A methionine lay toward one end of the binding site on FlgN, a flagellar protein from Bacillota, with the first helix of a 68-residue minibinder gathered around it. All structures and binding effects below are model predictions, and experiments might show something different.

Target sequence: MDSLYQLLKEYTEIYKMFLELEYDKYEAVIEDDVIALDNIVSQEEVYYLQMKGIEHKREKLLNSLELSGKTLKEIIDAAENESKIKLQEQFEELNNKIKELNKINDLLKIVIEVRLRRINNKMNNLGEKENIYTNDKSKNVTEGLLISHKI

Starting binder: SYIRRLIARLRRLIRSPGIDGASVRDLRAWLRIVEIYEAHFRRPERWEELAEALWTGESPAAARRARR

Predicted complex (target, then binder):
Amino acid sequence: MDSLYQLLKEYTEIYKMFLELEYDKYEAVIEDDVIALDNIVSQEEVYYLQMKGIEHKREKLLNSLELSGKTLKEIIDAAENESKIKLQEQFEELNNKIKELNKINDLLKIVIEVRLRRINNKMNNLGEKENIYTNDKSKNVTEGLLISHKI
Amino acid sequence: SYIRRLIARLRRLIRSPGIDGASVRDLRAWLRIVEIYEAHFRRPERWEELAEALWTGESPAAARRARR
């Protein structure tokens, strides 16, 4: 079906754009670039909404074709020779993008976890100094040390 | 979770008496980063699994029924 092929192309293009954002997000996490992270997160929300819109289009299209509940693989397996080749090629491109997206998301979870642990450790150090401030020297050093280390 | 506790601690430190403006700016940047990272972990992996299943030959019926 040409309509299904065009829908898959549209879905694939959204995944390609989202994948580029995830690579940009990886760099922004490493560079600690808050402004870039904010912009990337806002754009990710747009692409998630577009993905939902395509899923609704897909469900409506498949329902109109009496294929509701069928997977893309099942539809391709039943397709005629020319349509089958077009759908197979587009499916393979989409699948490669999804696999690449999963890999970068896994890497992002790892680097984000490291950054969160570093922030948590810094906050724990502040908590220890606050708890030790019953010692007069610790009280003065703790406040100055925190602000001094940031500068 | 520890992420939520970290957010609460950062908010408390930002309100600390005697804290200077540069320290507040740095802590607000850290708070924003932690909020973005929490949102990344809250993002539904189920949504990505659903999209992959619908397009790659997995059975997606459970995902559609979950909306109902």

That methionine was the target's M123. The binder's long second helix ran past the target's I119, L116 and I112, crossed an acidic stretch around D38 and E44, and ended near Y11 and L72. Each trial made substitutions in the parent, meaning the best binder up to that point, and was compared with it.

## Trial 1: position 16

S to D at position 16 gave a predicted gain and became the parent. Neither side chain kept a steady target contact from this loop, so the contacts offered no direct explanation. The binder shifted, bringing its S23 against the target's L126 and its I33 against I119.

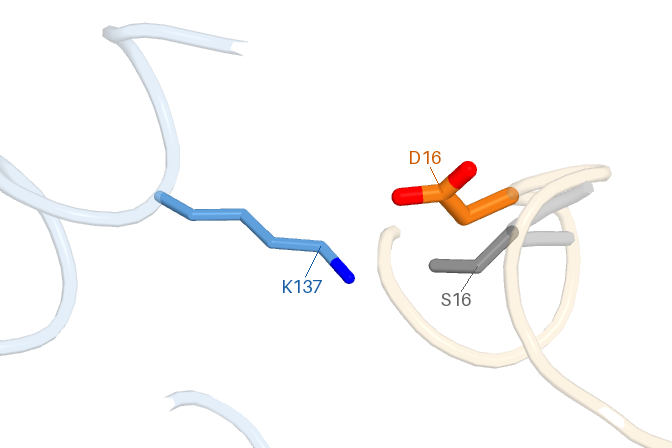
S to D at position 16 near target K137, with the old binder overlaid on the new pose, the old side chain gray, the new one orange and the target blue. Each close-up shows one of several predicted models, with close polar atoms joined by dashes; the description keeps to bonds found in a majority of the models.

## Trial 2: position 48

E to R at position 48, in the second helix, left predicted binding about the same and was not kept. Glutamate had rested against the target's N102, while arginine hydrogen-bonded to it and formed a salt bridge with D106. Losses elsewhere, including binder Y37's contact with target R115, may have offset the better charge match.

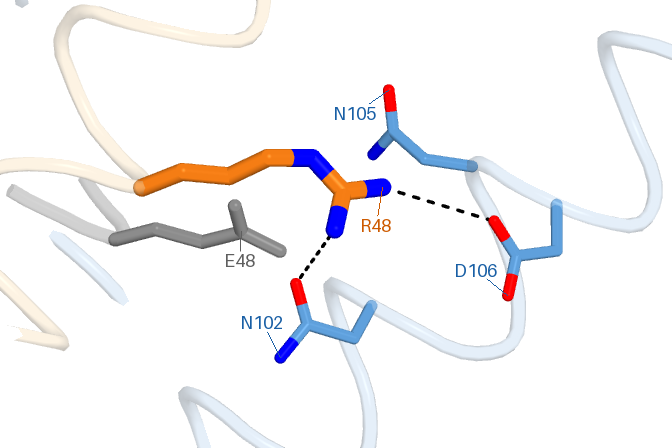
E to R at position 48, with target N102, N105 and D106.

## Trial 3: positions 3, 37 and 48

I to Y at position 3, Y to W at position 37 and E to A at position 48 were together computed to be unfavorable. The binder's central Y37 had lain among the target's V29, L37, I112, R115 and L116. In the shifted pose, tryptophan reached only K109 and I112, a plausible source of the loss. Binder Y3 still met target L116, and A48 only grazed N102.

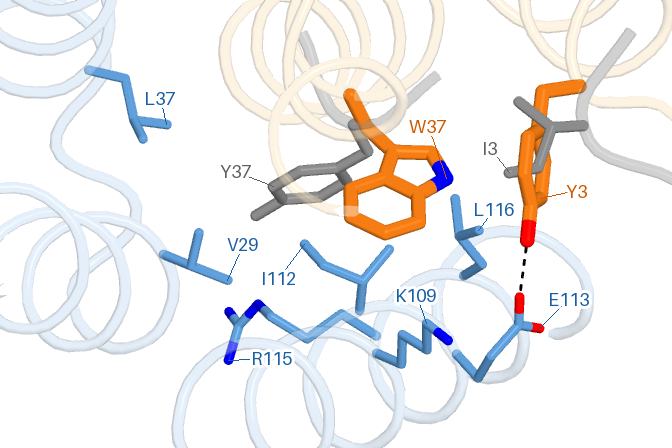
Y to W at position 37 and I to Y at position 3, with target residues including L37, I112 and L116.

## Trial 4: positions 37, 41, 54 and 57

Combining Y to W at position 37, F to M at position 41, L to N at position 54 and G to P at position 57 produced a predicted loss. Tryptophan kept the tyrosine's partners this time, methionine added target E113, and proline reached F91. Asparagine hydrogen-bonded to target Y11 but gave up leucine's contact with R58 and its backbone bond to L72. Weakened anchoring at that end may have contributed, though no substitution was isolated.

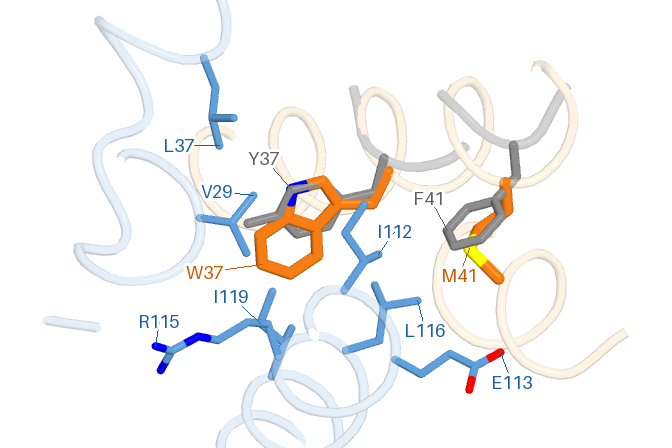
Y to W at position 37 and F to M at position 41, with target residues including I112, E113 and L116.

## Trial 5: position 41

Predicted binding was stronger with F to V at position 41, which was carried forward. Phenylalanine had pressed against the target's K109 and I112, whereas valine only brushed them and E113. The binder's first helix gained contacts with target R117, I119 and M123, so removing bulk from the second helix may have let it settle better.

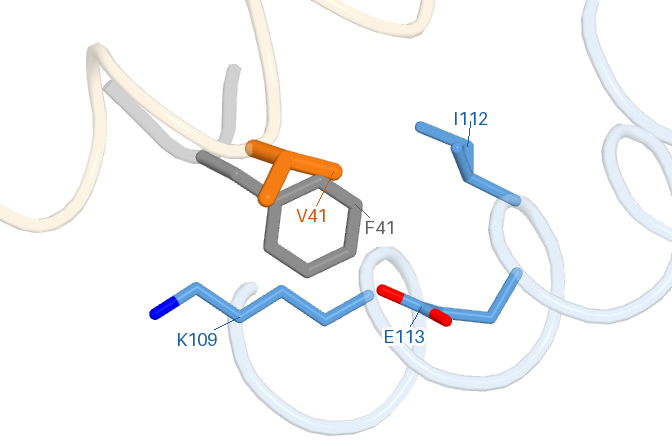
F to V at position 41, with target K109, I112 and E113.

## Trial 6: position 44

P to S at position 44 made no clear difference to predicted binding, and the parent stayed. Proline had no steady partner, and serine only just reached the target's N105. Removing a proline can ease helix formation, but here the pose shifted and traded some contacts for others.

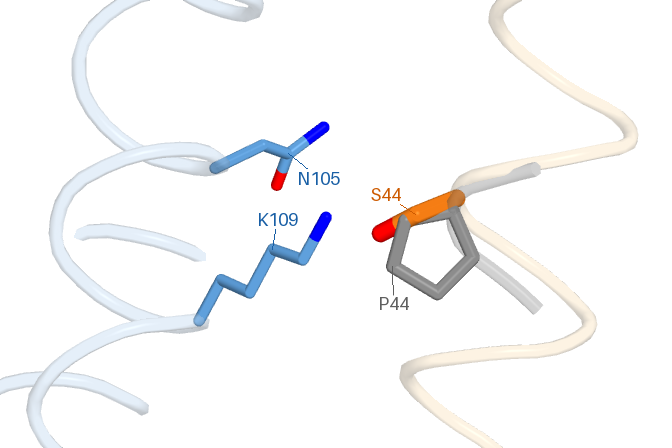
P to S at position 44, with target N105 and K109.

## Trial 7: position 32

R to H at position 32 was computed to be neutral and was set aside. Histidine stayed against the target's V34 and replaced the salt bridge to D38 with a hydrogen bond. A full positive charge seemed dispensable at this spot in the second helix.

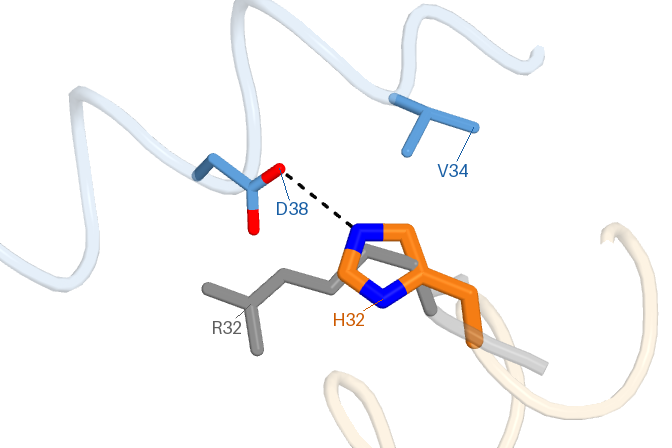
R to H at position 32, with target V34 and D38.

## Trial 8: position 58

With E to F at position 58, the design was expected to be a weaker binder. This loop residue went from having no steady partner to lying against the target's R58, L62 and L72, with a backbone hydrogen bond to R58. Binder W55 lost its contact with L72, however, suggesting that the new ring competed with an existing anchor.

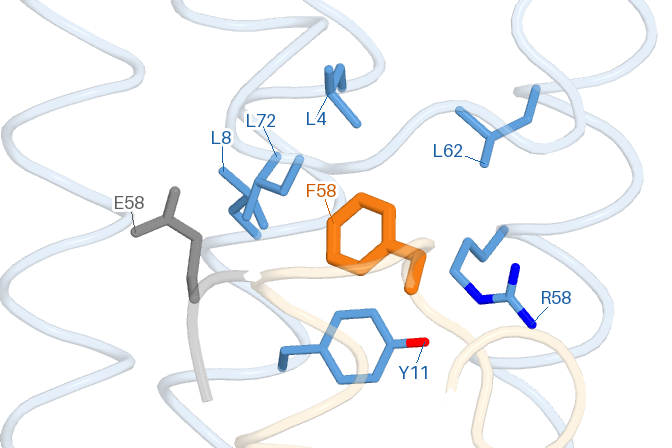
E to F at position 58, with the old binder overlaid and target residues including R58, L62 and L72.

## Trial 9: positions 18, 19 and 30

G to S at position 18, I to V at position 19 and W to L at position 30 brought a predicted gain, and all entered the parent. In the binder's loop, S18 remained without a steady partner while V19 picked up target V141. Leucine kept tryptophan's contact with target I119 and exchanged L146 and H149 for I147. The smaller side chain may have accommodated the target's C-terminal stretch better, though its share of the gain was unresolved.

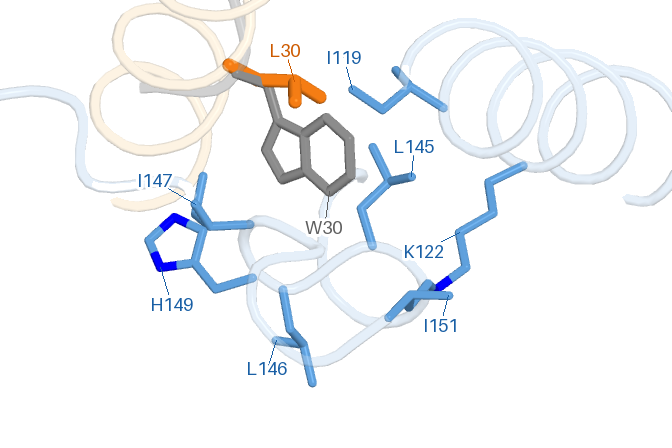
W to L at position 30, with target residues including I119, L146, I147 and H149.

## Trial 10: positions 43, 47 and 48

R to L at position 43, W to R at position 47 and E to R at position 48 were computed to be favorable and were all retained. Binder R43 had bridged to the target's E22 and E44 but sat close to the like-charged K25. In the shifted pose, leucine lay against E44, E45 and Y48 instead.

Binder R47 took over a salt bridge to target E44 while preserving tryptophan's contacts with F18, M51 and L101, as arginine's long chain and charged tip allow. Binder R48 added bonds to target N105 and D106. Since it had been neutral alone, the gain probably required the neighboring changes.

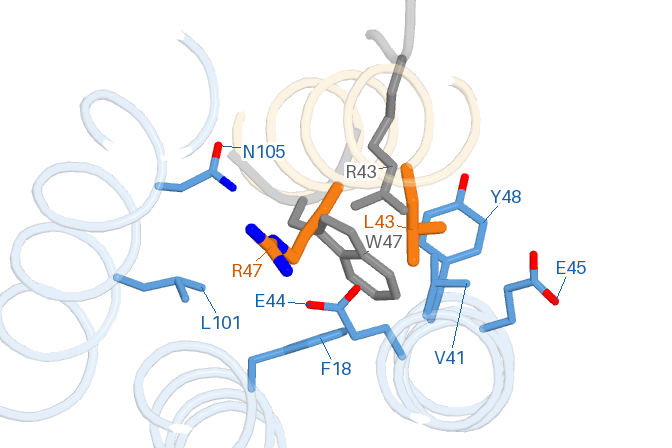
W to R at position 47 and R to L at position 43, with the old binder overlaid and target residues including F18, E44 and Y48.

## Trial 11: positions 9, 26 and 37

A large predicted loss followed R to Y at position 9, D to Y at position 26 and Y to Q at position 37. Binder Y9 lost the hydrogen bond to target M123's backbone, and Y26 lost the one to T142. Glutamine retained target I112 and L116 but dropped tyrosine's contacts with L37 and R115 and its hydrogen bonds to D32 and H149. A polar, flexible chain probably filled this largely hydrophobic patch poorly, though the other substitutions could also have mattered.

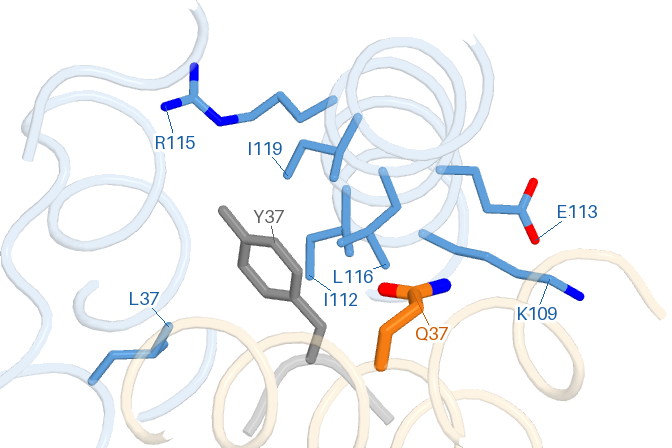
Y to Q at position 37, with target residues including L37, I112, R115 and L116.

## Trial 12: position 43

L to I at position 43 left predicted binding essentially unchanged, so leucine remained. Isoleucine kept the target's E44 and E45 and traded Y48 for V41, suggesting that the exact branching mattered little.

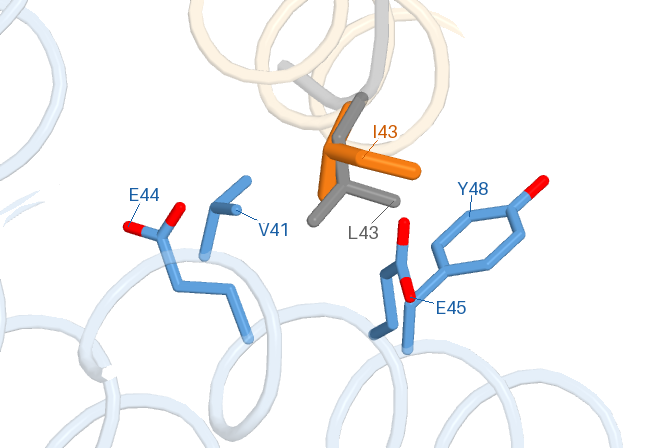
L to I at position 43, with target V41, E44, E45 and Y48.

## Trial 13: positions 2, 43 and 48

Predicted binding was much weaker after Y to Q at position 2, L to E at position 43 and R to A at position 48. Binder Y2 had covered the target's L116, R117 and N120, but glutamine only skimmed N120. Binder E43 had no steady contact, perhaps repelled by the target's E44 and E45. Alanine removed the bonds to target N102, N105 and D106. Any of these changes could have contributed.

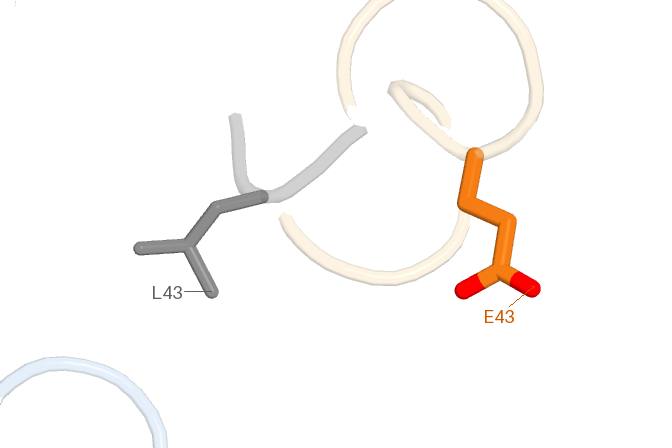
L to E at position 43, with the old binder overlaid and no target residue close enough to draw.

## Trial 14: positions 9, 36, 39 and 44

R to E at position 9, I to L at position 36, A to R at position 39 and P to S at position 44 yielded a predicted gain and formed the next parent. Alanine had touched only the target's V41. Arginine kept that contact, formed salt bridges with D38 and E45, and hydrogen-bonded to S42, making it a plausible but unproven driver.

The pose shifted, and binder S44 now hydrogen-bonded to target N105. Binder L36 kept target L37 and D38 but left V34, while E9 stayed against M123 without the earlier backbone bond.

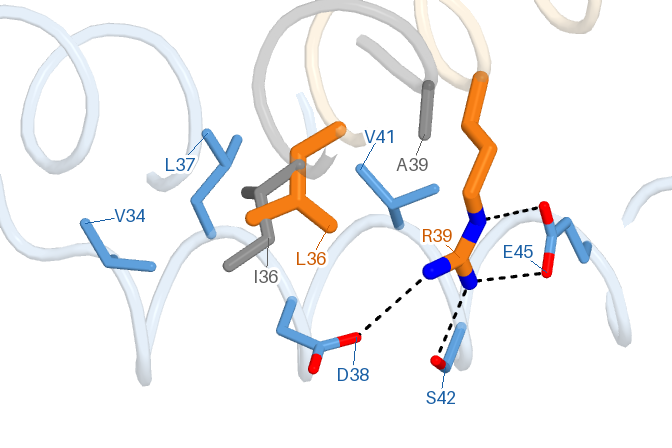
I to L at position 36 and A to R at position 39, with target residues including D38, S42 and E45.

## Trial 15: position 44

S to N at position 44 was computed to have little effect and was dropped. Asparagine touched the target's N105 without serine's hydrogen bond, so that bond appeared to contribute little.

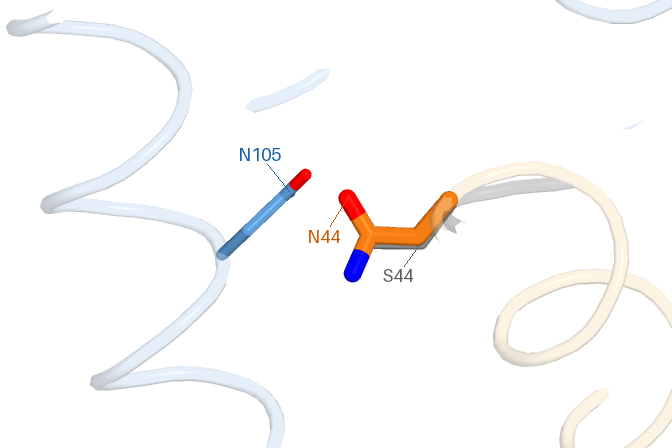
S to N at position 44, with target N105.

## Trial 16: positions 27, 43 and 50

L to M at position 27, L to S at position 43 and L to A at position 50 gave neither a predicted gain nor a loss, and the parent stood. Methionine kept the target's L126 but lost M123. Serine exchanged leucine's packing for a hydrogen bond to target E44, and alanine held only M51, losing Y48, K52 and E55. These leucines apparently mattered less than their contacts suggested.

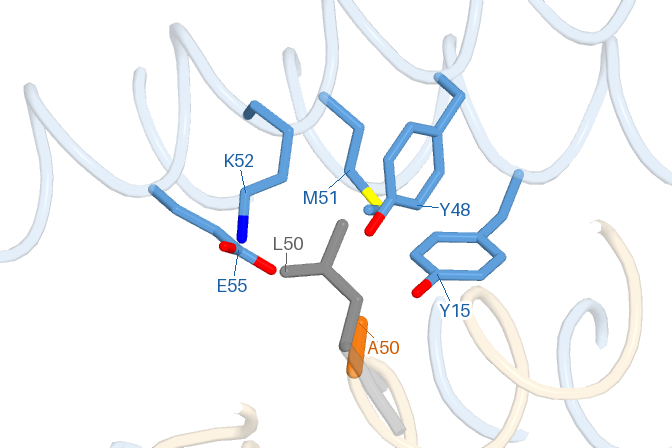
L to A at position 50, with target residues including Y48, M51, K52 and E55.

## Trial 17: positions 10, 26 and 44

The design with L to V at position 10, D to F at position 26 and S to R at position 44 was expected to be a weaker binder. Valine still touched the target's M123, and arginine met N105 without a hydrogen bond. Phenylalanine contacted target K122 rather than L126, while binder L30 lost K122 and I33 lost I119. The ring may have disturbed neighboring packing, but it was not tested alone.

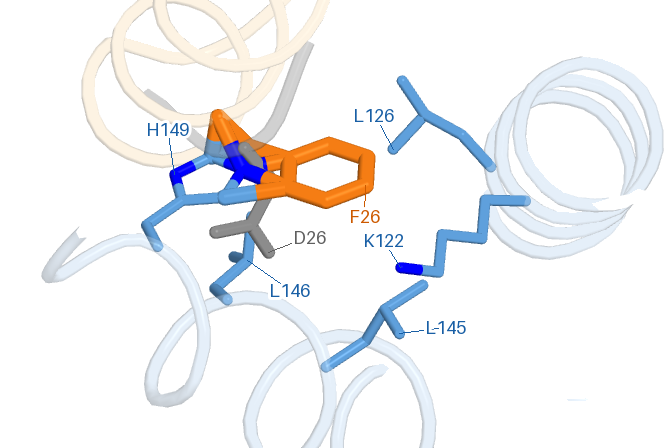
D to F at position 26, with target residues including K122 and L126.

## Trial 18: positions 10, 40 and 50

Predicted binding held level with L to F at position 10, H to T at position 40 and L to N at position 50, and none was kept. Threonine touched the target's V41, giving up histidine's hydrogen bond to K25 and its contacts with L108 and I112. Phenylalanine added target I119 to M123, and asparagine hydrogen-bonded to Y48, which may have compensated.

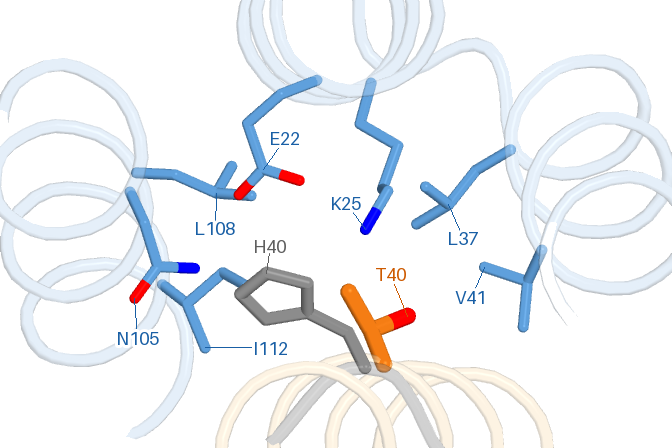
H to T at position 40, with target residues including K25, V41, L108 and I112.

## Trial 19: positions 50, 51 and 60

L to F at position 50, A to N at position 51 and P to D at position 60 were computed to be neutral overall, leaving the parent in place. Phenylalanine kept the target's M51 and E55 but lost Y48 and K52. Asparagine swapped target I98 for a hydrogen bond to Y15, and aspartate, in the third helix, formed a new salt bridge with K52. The added polar bonds may simply have balanced the lost packing.

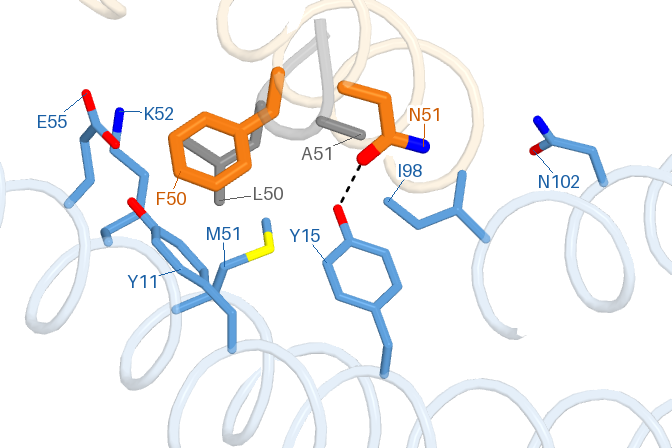
L to F at position 50 and A to N at position 51, with target residues including Y15, M51, E55 and I98.

## What the predictions favored

The best design came from trial 14 and carried the substitutions of trials 1, 5, 9, 10 and 14. Its predicted binding was much stronger than the starting binder's, and its interface was modelled with confidence.

Final binder: SYIRRLIAELRRLIRDPSVDGASVRDLRALLRIVELYERHVRLSERRRELAEALWTGESPAAARRARR

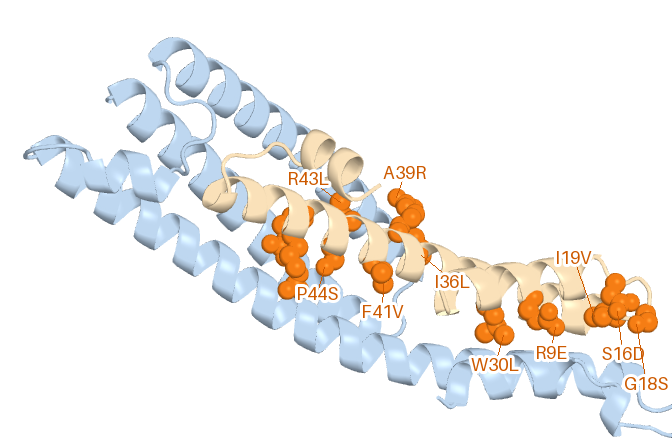
The final complex, with the target pale blue, the binder pale orange and side chains that differ from the start as orange spheres.

The predictions favored hydrophobic coverage of the target's I112, L116, I119 and M123, supplied by binder L6, L10, L13, L27, L30, I33, V34 and especially Y37. Every design replacing that tyrosine was computed to be unfavorable, although each carried other changes. At the opposite end, binder L54 and W55 covered target Y11, L72 and F91.

Between these regions, the favored designs placed arginine at binder position 39 for target D38 and E45, at 47 along F18, M51 and L101, and at 48 for D106. These gains came in combinations. Position 41 favored valine over phenylalanine, while 32, 44 and 50 tolerated alternatives, and 43 accepted leucine, isoleucine or serine.

The clearest thing to avoid was phenylalanine at binder position 58. With less certainty, the predictions also argued against an aromatic ring at 26, an acid at 43, asparagine at 54 and alanine at 48.